# Design review: an antibody Fv against a Streptococcus TIR domain-containing protein

Target sequence: MRLYLSKHQDRHQSLIETLDAYGIAYELVDFEQLKKEDVLEWMRLSPDCFAFLTPTCLIYKRRDNLPFSRFLDIIWDNRARSLRLPLIVDKGHVYPDVTLEDLRTFLPRELKAEKRQALKALLSV

Starting Fv, VH and VL: VH: EVQLVESGGGLVQPGGSLRLSCAASGFDFSESLMHWVRQAPGKGLEWVASILIRFGATSYADSVKGRFTISADTSKNTAYLQMNSLRAEDTAVYYCARDLRDDDGDYYVRAIAYWGQGTLVTVSS VL: DIQMTQSPSSLSASVGDRVTITCRASQSISKLLFAWYQQKPGKAPKLLIYSASTLQSGVPSRFSGSRSGTDFTLTISSLQPEDFATYYCQQGTSGMPATFGQGTKVELK

A model of the two together, with the target as the first chain:
């Protein structure tokens, strides 16, 4: 699992703490670490890249004469506002614009009942 | 104000067991991210284990995985390190430590701000 | 596992010198997980910098930290007598094991 942060990384500390509370192994990627190759990987993993792009990018969907390399450059140059961050990549799937509630999909089933109850209480607040 | 006092160190034979204790005061122990860090004589620092106490979420260095167990008793404000199958290379000063909580108290910054004075463990035949 | 390689392993400097210590990560790591510590003989380590560049409360402003790629740098702008110590970098826990560098000993010339 990789968690990609927005430039507003202080806003995502509850996501980090929740993943740690789950005991999940993950790699944290801050906004300054982001590379164009990461975005290219997300495009390869997602059949529709507009799933992880903000609505401001929909104008490019209708441009038949836009080469892919130019499209990728536009997305990259505007990455502060073009990407739906924070984003998780896990087991070949891309989860854009991850909220605290969305993390329930990663809650381990094998945990003891007490630990699961404590984790569920964290998610409901 | 923040105080961390380690105890339980001593001389033990290879294959033996010890339990280290860390008595904590001056902060909210139950909401803490706690660490054990060791330093072999004349060597550098080595992280050993961590616990996010509220959720019982633990993490271990590969060198101690399966032999050491970190735990906490919130009724006693005490963290523990149970060390089994001890080896000569486990000889070190063991520090109990607390992670830094941000100014608003909302999250841990993954940096060790508060350290005890350490307890010596010597594994020798 | 992430390896943290510090350089130099030791250095000699005079009071007033600018001192630079580098820590190289074996792979890219988040600045949020990166910290610098100072340790004097017979004492517990002291946190200097967290999140790669944020100064811990009570640490003199002559200390600073930065990141460039996989290289993290601790700088002491004007070395003081109390700065003789061993310095450690660290990547903190975040779904991965924490790791310290091997240390850099700073000695008075």
């Amino acid at each position: 699992m990789r968690l990609y942060l927005s430039k507003h990384q202080d806003r995502h500390q509850s996501l980090i703490e929740t993943l740690d509370a789950y005991g999940i192994a993950y790699e944290l990627v801050d906004f300054e670490q982001l590379k164009k190759e990461d975005v290219l990987e997300w495009m390869r993993l997602s059949p529709d890249c507009f799933a992880f792009l903000t609505p401001t990018c929909l104008i490019y969907k209708r441009r038949d004469n836009l080469p892919f390399s130019r499209f990728l450059d536009i997305i990259w140059d505007n990455r502060a506002r073009s990407l739906r961050l924070p984003l998780i990549v896990d087991k070949g799937h891309v989860y854009p614009d991850v909220t605290l509630e969305d993390l329930r999909t990663f809650l381990p089933r094998e945990l003891k009942a007490e630990k699961r109850q404590a984790l569920k209480a964290l998610l409901s607040v | 104000e923040v105080q961390l006092v380690e105890s339980g160190g001593g001389l033990v034979q290879p294959g033996g067991s010890l339990r280290l204790s860390c008595a904590a005061s001056g902060f909210d122990f139950s909401e803490s991210l706690m660490h054990w860090v060791r330093q072999a004589p004349g060597k550098g620092l080595e992280w050993v284990a961590s616990i996010l106490i509220r959720f019982g979420a633990t993490s271990y260095a590969d060198s101690v995985k399966g032999r050491f167990t970190i735990s906490a008793d919130t009724s006693k404000n005490t963290a523990y390190l149970q060390m089994n199958s001890l080896r000569a290379e486990d000889t070190a000063v063991y520090y109990c430590a607390r992670d830094l909580r941000d100014d608003d108290g909302d999250y841990y910054v993954r940096a060790i701000a508060y350290w005890g004075q350490g307890t010596l463990v010597t594994v020798s035949s | 596992d992430i390896q943290m390689t510090q350089s130099p392993s030791s250095l000699s400097a005079s009071v007033g010198d600018r001192v630079t210590i580098t820590c190289r990560a074996s792979q890219s790591i988040s600045k949020l997980l990166f910290a610098w510590y100072q340790q004097k003989p017979g004492k517990a380590p002291k946190l200097l910098i967290y999140s790669a560049s944020t100064l811990q409360s009570g640490v003199p402003s002559r200390f600073s930290g930065s990141r460039s790629g996989t290289d993290f740098t601790l700088t002491i702008s004007s070395l003081q007598p109390e700065d003789f110590a061993t310095y450690y970098c660290q990547q903190g826990t975040s779904g991965m094991p924490a790791t310290f560098g091997q240390g850099t000993k700073v000695e008075l010339k």

The target is a TIR domain-containing protein from Streptococcus, possibly a single domain of it. The site combines helical residues, including Q13, E17, D20, A21, E32 and Q33, with strand residues L5 and L28 and loop residues such as Q9, Y26 and D30. Binder residues always carry VH or VL, and unprefixed residues belong to the target. Numbering runs sequentially along each chain and follows no antibody scheme.

In the starting design, CDR-L1 lies against Q9, L28, D30, E32 and Q33, while framework residue VL R67 forms salt bridges with D30 and E32. CDR-L3 hydrogen-bonds to Y26, CDR-H2 rests on A21, L119 and L122, and CDR-H3 reaches Q13 and D20. All structures and outcomes here are computed predictions, and none is measured.

## VL S28K

The VL S28K change is predicted to hurt binding badly. The original CDR-L1 serine hydrogen-bonds to target Q33, whereas the lysine variant has no reliable bound arrangement. Target K35 lies nearby, so repulsion between two positive side chains is a plausible cause. The starting design stays.

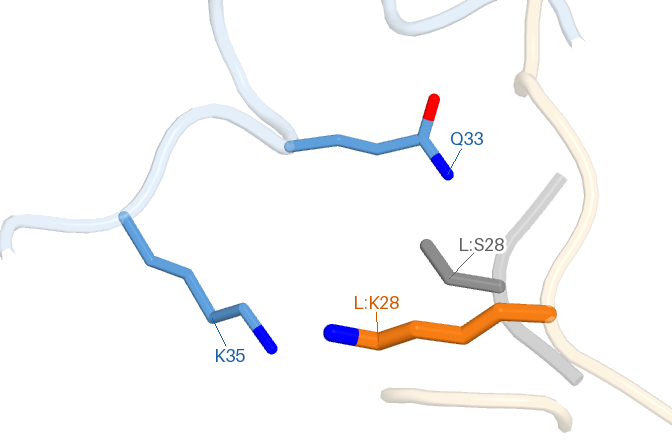
VL S28K beside target Q33 and K35, with the old side chain in gray, the new one in orange and target residues in blue. In every panel, a dashed line is a polar contact in that particular model; only those that persist from model to model count as bonds in the text.

## VH A57D + VL S28L + VL G95F

With these three substitutions, predicted binding is much weaker than for the starting design. Beforehand, VH A57 in CDR-H2 rests against A21, VL S28 bonds to Q33, and VL G95 in CDR-L3 pairs its backbone with that of Y26. The variant cannot be placed with confidence. Each substitution enlarges a small interface residue, and one puts a charge beside nonpolar A21, but their effects cannot be separated. None is kept.

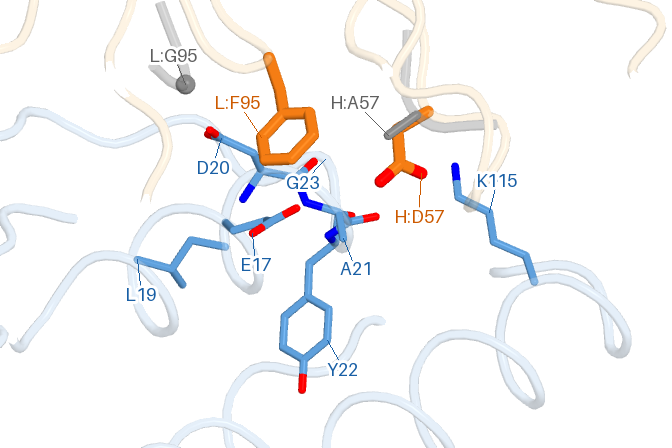
VL G95F and VH A57D overlaid on the earlier pose, near target E17, D20, A21 and G23.

## VL S30R

Put simply, VL S30R is expected to make this binder stick far less tightly. The serine sits against L28 and D30, hydrogen-bonds to D30 and reaches Q33 through its backbone. Arginine might seem a natural partner for acidic D30, yet no dependable complex emerges. The likely difficulty is fitting a long side chain where a short hydroxyl lies close to the target. The serine stays.

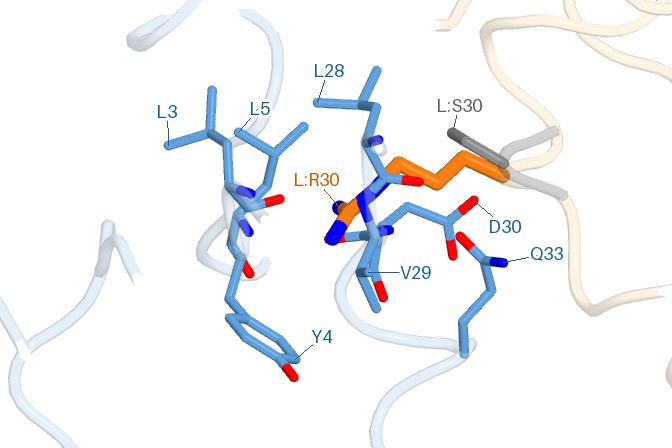
VL S30R overlaid on the earlier pose, near target L5, L28, D30 and Q33.

## VH Y107D

VH Y107D is predicted to favor complex formation. The CDR-H3 tyrosine leans on Q13, while the aspartate only grazes Q9 and Q13, so the gains appear elsewhere. VH R101 forms a salt bridge with E17, VH L52 settles against the same glutamate, and VH R54 bonds to the backbone of L122. The contact between VH A57 and A21 is lost. Replacing the bulky ring probably lets the VH loops seat differently along the helix. This variant becomes the best design so far.

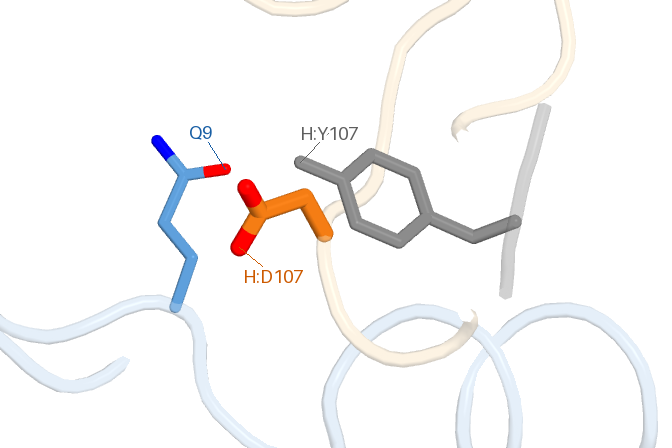
VH Y107D near target Q9, with the earlier binder overlaid on the variant's pose.

## VH F55Y + VH D102E + VL L32I

This combined change hurts predicted binding. In CDR-H2, VH F55 contacts A21, L122 and L123, and the tyrosine keeps only the first two, perhaps because its hydroxyl suits that nonpolar patch less well. VH 102 in CDR-H3 brushes Q13 with either acid. In CDR-L1, VL L32I trades contact with Q9 and D30 for L28. VL G95 also gains a backbone hydrogen bond to D20. No single substitution can be blamed, and all three are dropped.

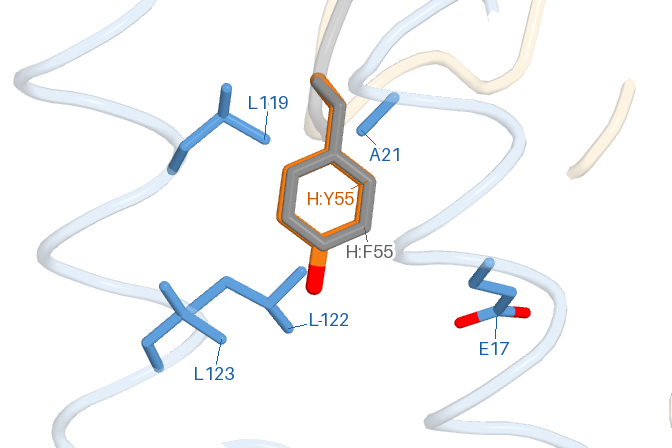
VH F55Y among target E17, A21, L119, L122 and L123.

## VH L52S + VH D106G + VL L32T

The computed call for this trio is greatly weakened binding relative to the best design so far. There, VH L52 lies against E17, VH D106 in CDR-H3 makes a salt bridge with R11, and VL L32 meets Q9 and D30. The variant has no trustworthy pose. Shrinking two leucines removes nonpolar surface, while glycine removes a charge and may loosen the loop. Any of these could contribute, and none is carried forward.

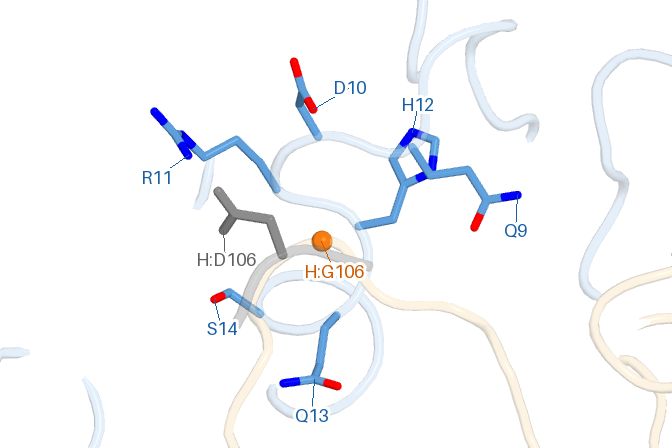
VH D106G overlaid on the earlier pose, beside target Q9 through S14.

## VH D99G + VL G95R + VL P97L

In short, these substitutions make the modelled binder stick much more tightly. VL G95 hydrogen-bonds to Y26 through its backbone. The arginine instead makes a backbone bond to D20 and lies along G23, I24 and A25, apparently using its length as packing surface. Neighboring VL S94 gains contact with A25 and shifts its hydrogen bond to the Y26 backbone, and VL R67 now touches Q33. The VH R54 bond to L122 and the VL M96 contact with E27 disappear.

Neither VH 99 in CDR-H3 nor VL 97 in CDR-L3 steadily touches the target, before or after. Both could still reshape their loops, so the arginine cannot take sole credit. All three join VH Y107D in the best design so far.

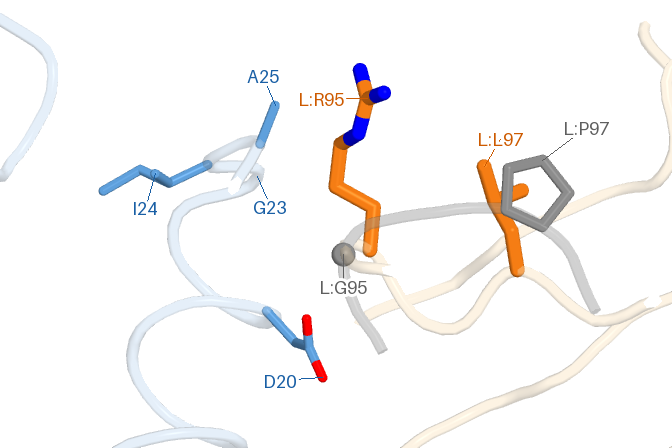
VL G95R and VL P97L with target D20, G23, I24 and A25, the earlier binder overlaid on the variant's pose.

## VH R54Y + VH R101I + VL S94T

This set is predicted to strongly disfavor complex formation. VH R54 in CDR-H2 only skims L122 at this stage, but VH R101 in CDR-H3 contacts Q13 and pairs with E17. VL S94 fits against A25 and Y26 and bonds to the Y26 backbone. The variant yields no convincing complex. Isoleucine cannot keep the salt bridge, and threonine's extra methyl may crowd the target loop, though neither effect is isolated here. The set is discarded.

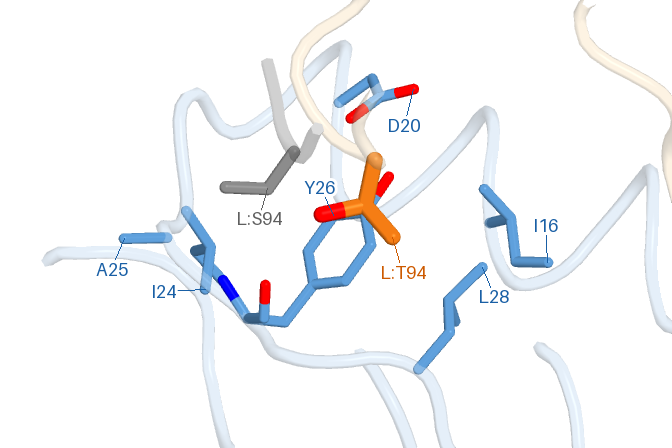
VL S94T overlaid on the earlier pose, near target D20, A25, Y26 and L28.

## VL S28Q

The VL S28Q change is about neutral for predicted binding. The serine's hydrogen bond to Q33 gives way to glancing contact with Q33 and K35. That bond therefore seems dispensable. Tolerance of a long, uncharged residue also fits a charge explanation for VL S28K, although the two are tested in different backgrounds. Serine is retained.

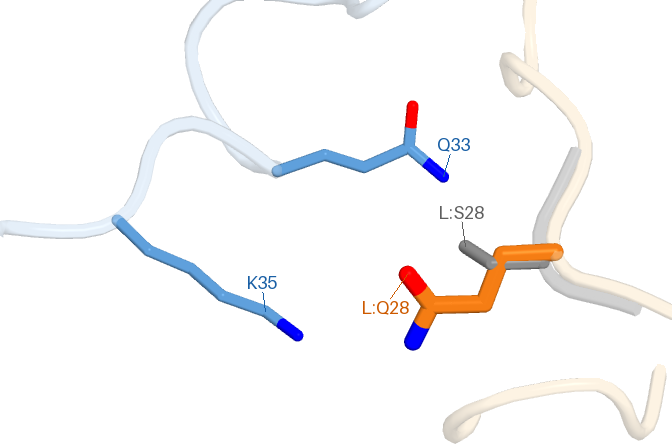
VL S28Q beside target Q33 and K35.

## VL L32Y

For VL L32Y, computed binding improves on the best design so far. The leucine by now makes only marginal contact with L5, Q9 and D30, whereas tyrosine sits firmly against all three. VH D106 also gains contact with D10. The larger ring probably fills space that leucine leaves open, and its hydroxyl suits the partly polar surroundings. The substitution is carried forward.

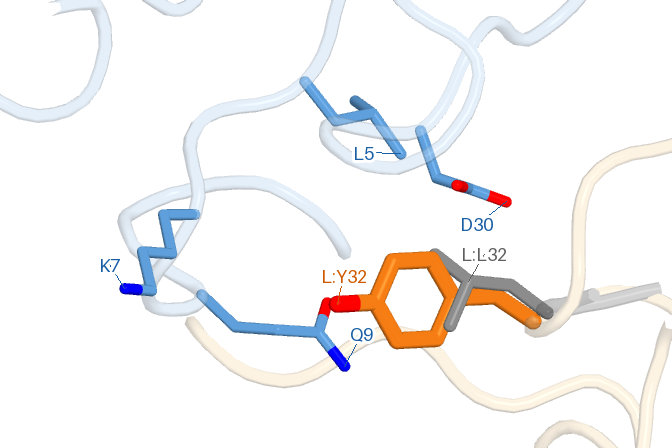
VL L32Y among target L5, K7, Q9 and D30.

## VH D107Y

Put simply, restoring tyrosine with VH D107Y is predicted to loosen the binder's hold greatly. Both residues contact Q9, but the surrounding loop differs. VH D102 loses its backbone bond to Q13, and VH G105 loses its backbone pairing with Q13 and S14. A regained salt bridge between VH R110 and D20 does not compensate. The ring seems to keep CDR-H3 from seating at the start of the helix, so aspartate stays.

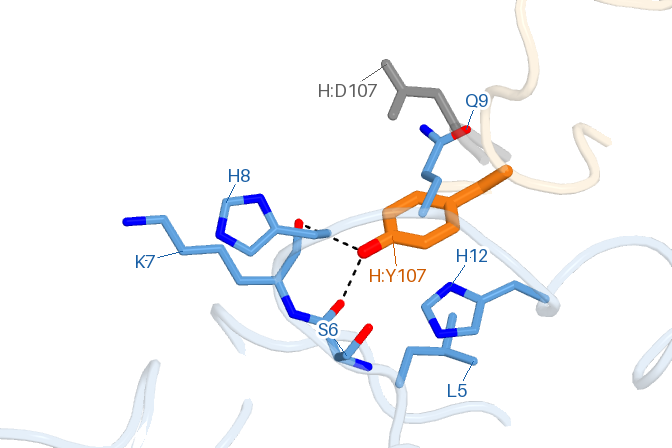
VH D107Y near target L5, K7, H8, Q9 and H12.

## VL S30K

VL S30K is expected to disfavor complex formation sharply. The serine still nestles against L28 and D30 and hydrogen-bonds to D30, while the lysine variant's placement is uncertain. Together with VL S30R, this suggests that a close fit matters more here than an opposite charge for D30. The lysine is not kept.

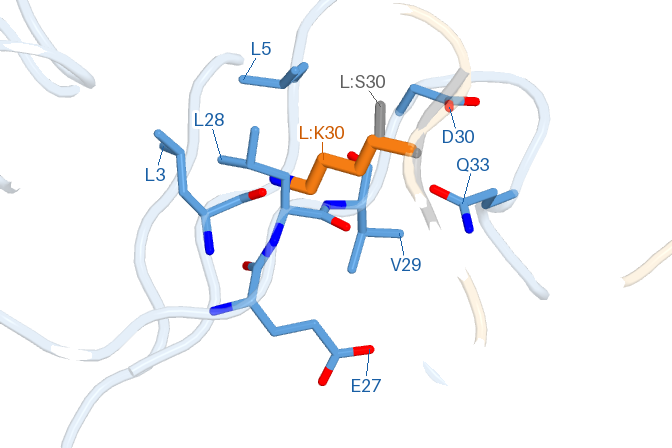
VL S30K overlaid on the earlier pose, near target L5, L28, D30 and Q33.

## VH R101S

The VH R101S change severely hurts predicted binding. Arginine supplies a salt bridge to E17 that short, neutral serine cannot reproduce, and no reliable pose remains. This single substitution points to the charge pair as an anchor, and its loss could also account for the earlier variant containing VH R101I. Arginine stays.

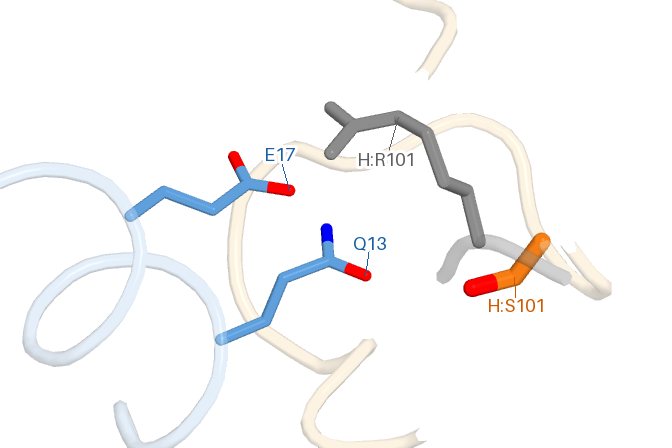
VH R101S overlaid on the earlier pose, beside target Q13 and E17.

## VH D107E

With VH D107E, predicted binding is essentially unchanged from the best design so far. Glutamate rests on Q9 as aspartate does. Elsewhere, VH F55 gains contact with E17, and VL R95 loses a hydrogen bond to the G23 backbone. The position appears to accept either acid, so exact length matters little within this pair. Aspartate is retained.

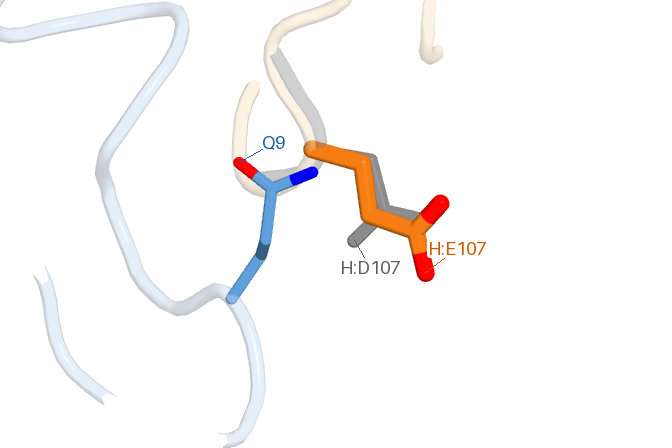
VH D107E beside target Q9.

## VL S94L

In plain terms, VL S94L makes the modelled binder stick far less tightly. The serine tucks against A25 and Y26 and hydrogen-bonds to the Y26 backbone. With leucine, the complex cannot be modelled confidently. Loss of the hydroxyl, added bulk or both may be responsible, and the serine stays.

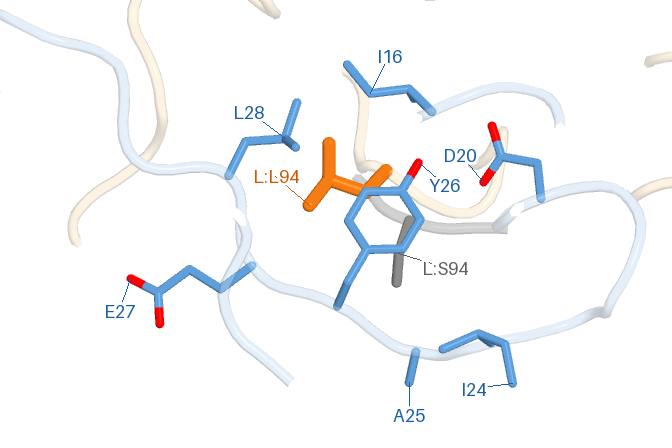
VL S94L overlaid on the earlier pose, near target I16, D20, A25 and Y26.

## VH D106G + VH R110P + VL L33A

These substitutions are predicted to disfavor complex formation heavily. VH D106 contacts D10 despite their like charges, bonds to the R11 backbone, and pairs its own backbone with H12 and Q13. VH R110 hardly reaches Y26, and VL L33 lies against L28. The variant has no well-defined bound position. Glycine and proline could both disturb the shape of CDR-H3, while alanine trims a nonpolar contact in CDR-L1. Their shares are unknown, and none is kept.

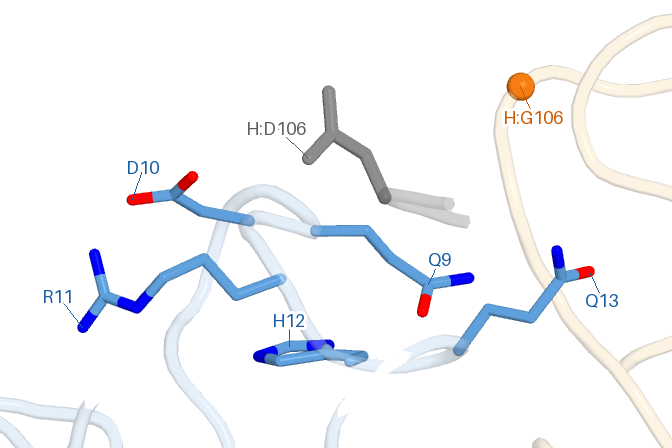
VH D106G overlaid on the earlier pose, beside target Q9 through Q13.

## The resulting design and what the target favors

The best design overall carries VH D99G + VH Y107D + VL L32Y + VL G95R + VL P97L. Its predicted binding is far better than that of the starting design, and its interface is modelled with confidence.

Final sequence: VH: EVQLVESGGGLVQPGGSLRLSCAASGFDFSESLMHWVRQAPGKGLEWVASILIRFGATSYADSVKGRFTISADTSKNTAYLQMNSLRAEDTAVYYCARGLRDDDGDDYVRAIAYWGQGTLVTVSS VL: DIQMTQSPSSLSASVGDRVTITCRASQSISKYLFAWYQQKPGKAPKLLIYSASTLQSGVPSRFSGSRSGTDFTLTISSLQPEDFATYYCQQGTSRMLATFGQGTKVELK

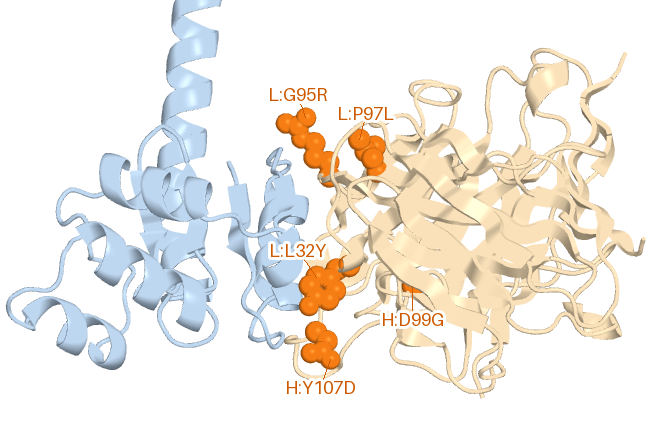
The whole final complex, with the target in pale blue, the binder in pale orange and side chains that differ from the start as orange spheres.

On the VH side, the predictions favor a CDR-H3 whose backbone hydrogen-bonds to target H12, Q13 and S14 through VH D102, VH G105 and VH D106. They favor arginine at VH 101 to pair with E17, and either acid over tyrosine at VH 107. VH L52 and VH F55 cover E17 and A21, while the unvaried VH Y108 lies across H12, Q13, I16 and L28. VH D106 is prudent to keep, although its replacement is tested only in combinations.

On the VL side, the predictions favor small hydroxyl side chains at VL 30 and VL 94, facing D30 and the Y26 backbone, and tyrosine at VL 32 to reach L5, Q9 and D30. VL K31 and VL R67, also unvaried, supply positive charge to the acidic patch at D30 and E32. VL R95 lies along G23 to A25 and is supported as a package with VH G99 and VL L97. VL 28 accepts serine or glutamine.

The clearest things to avoid, by these predictions, are lysine at VL 28, long basic residues at VL 30, leucine at VL 94, tyrosine at VH 107 and loss of the salt bridge between VH R101 and target E17.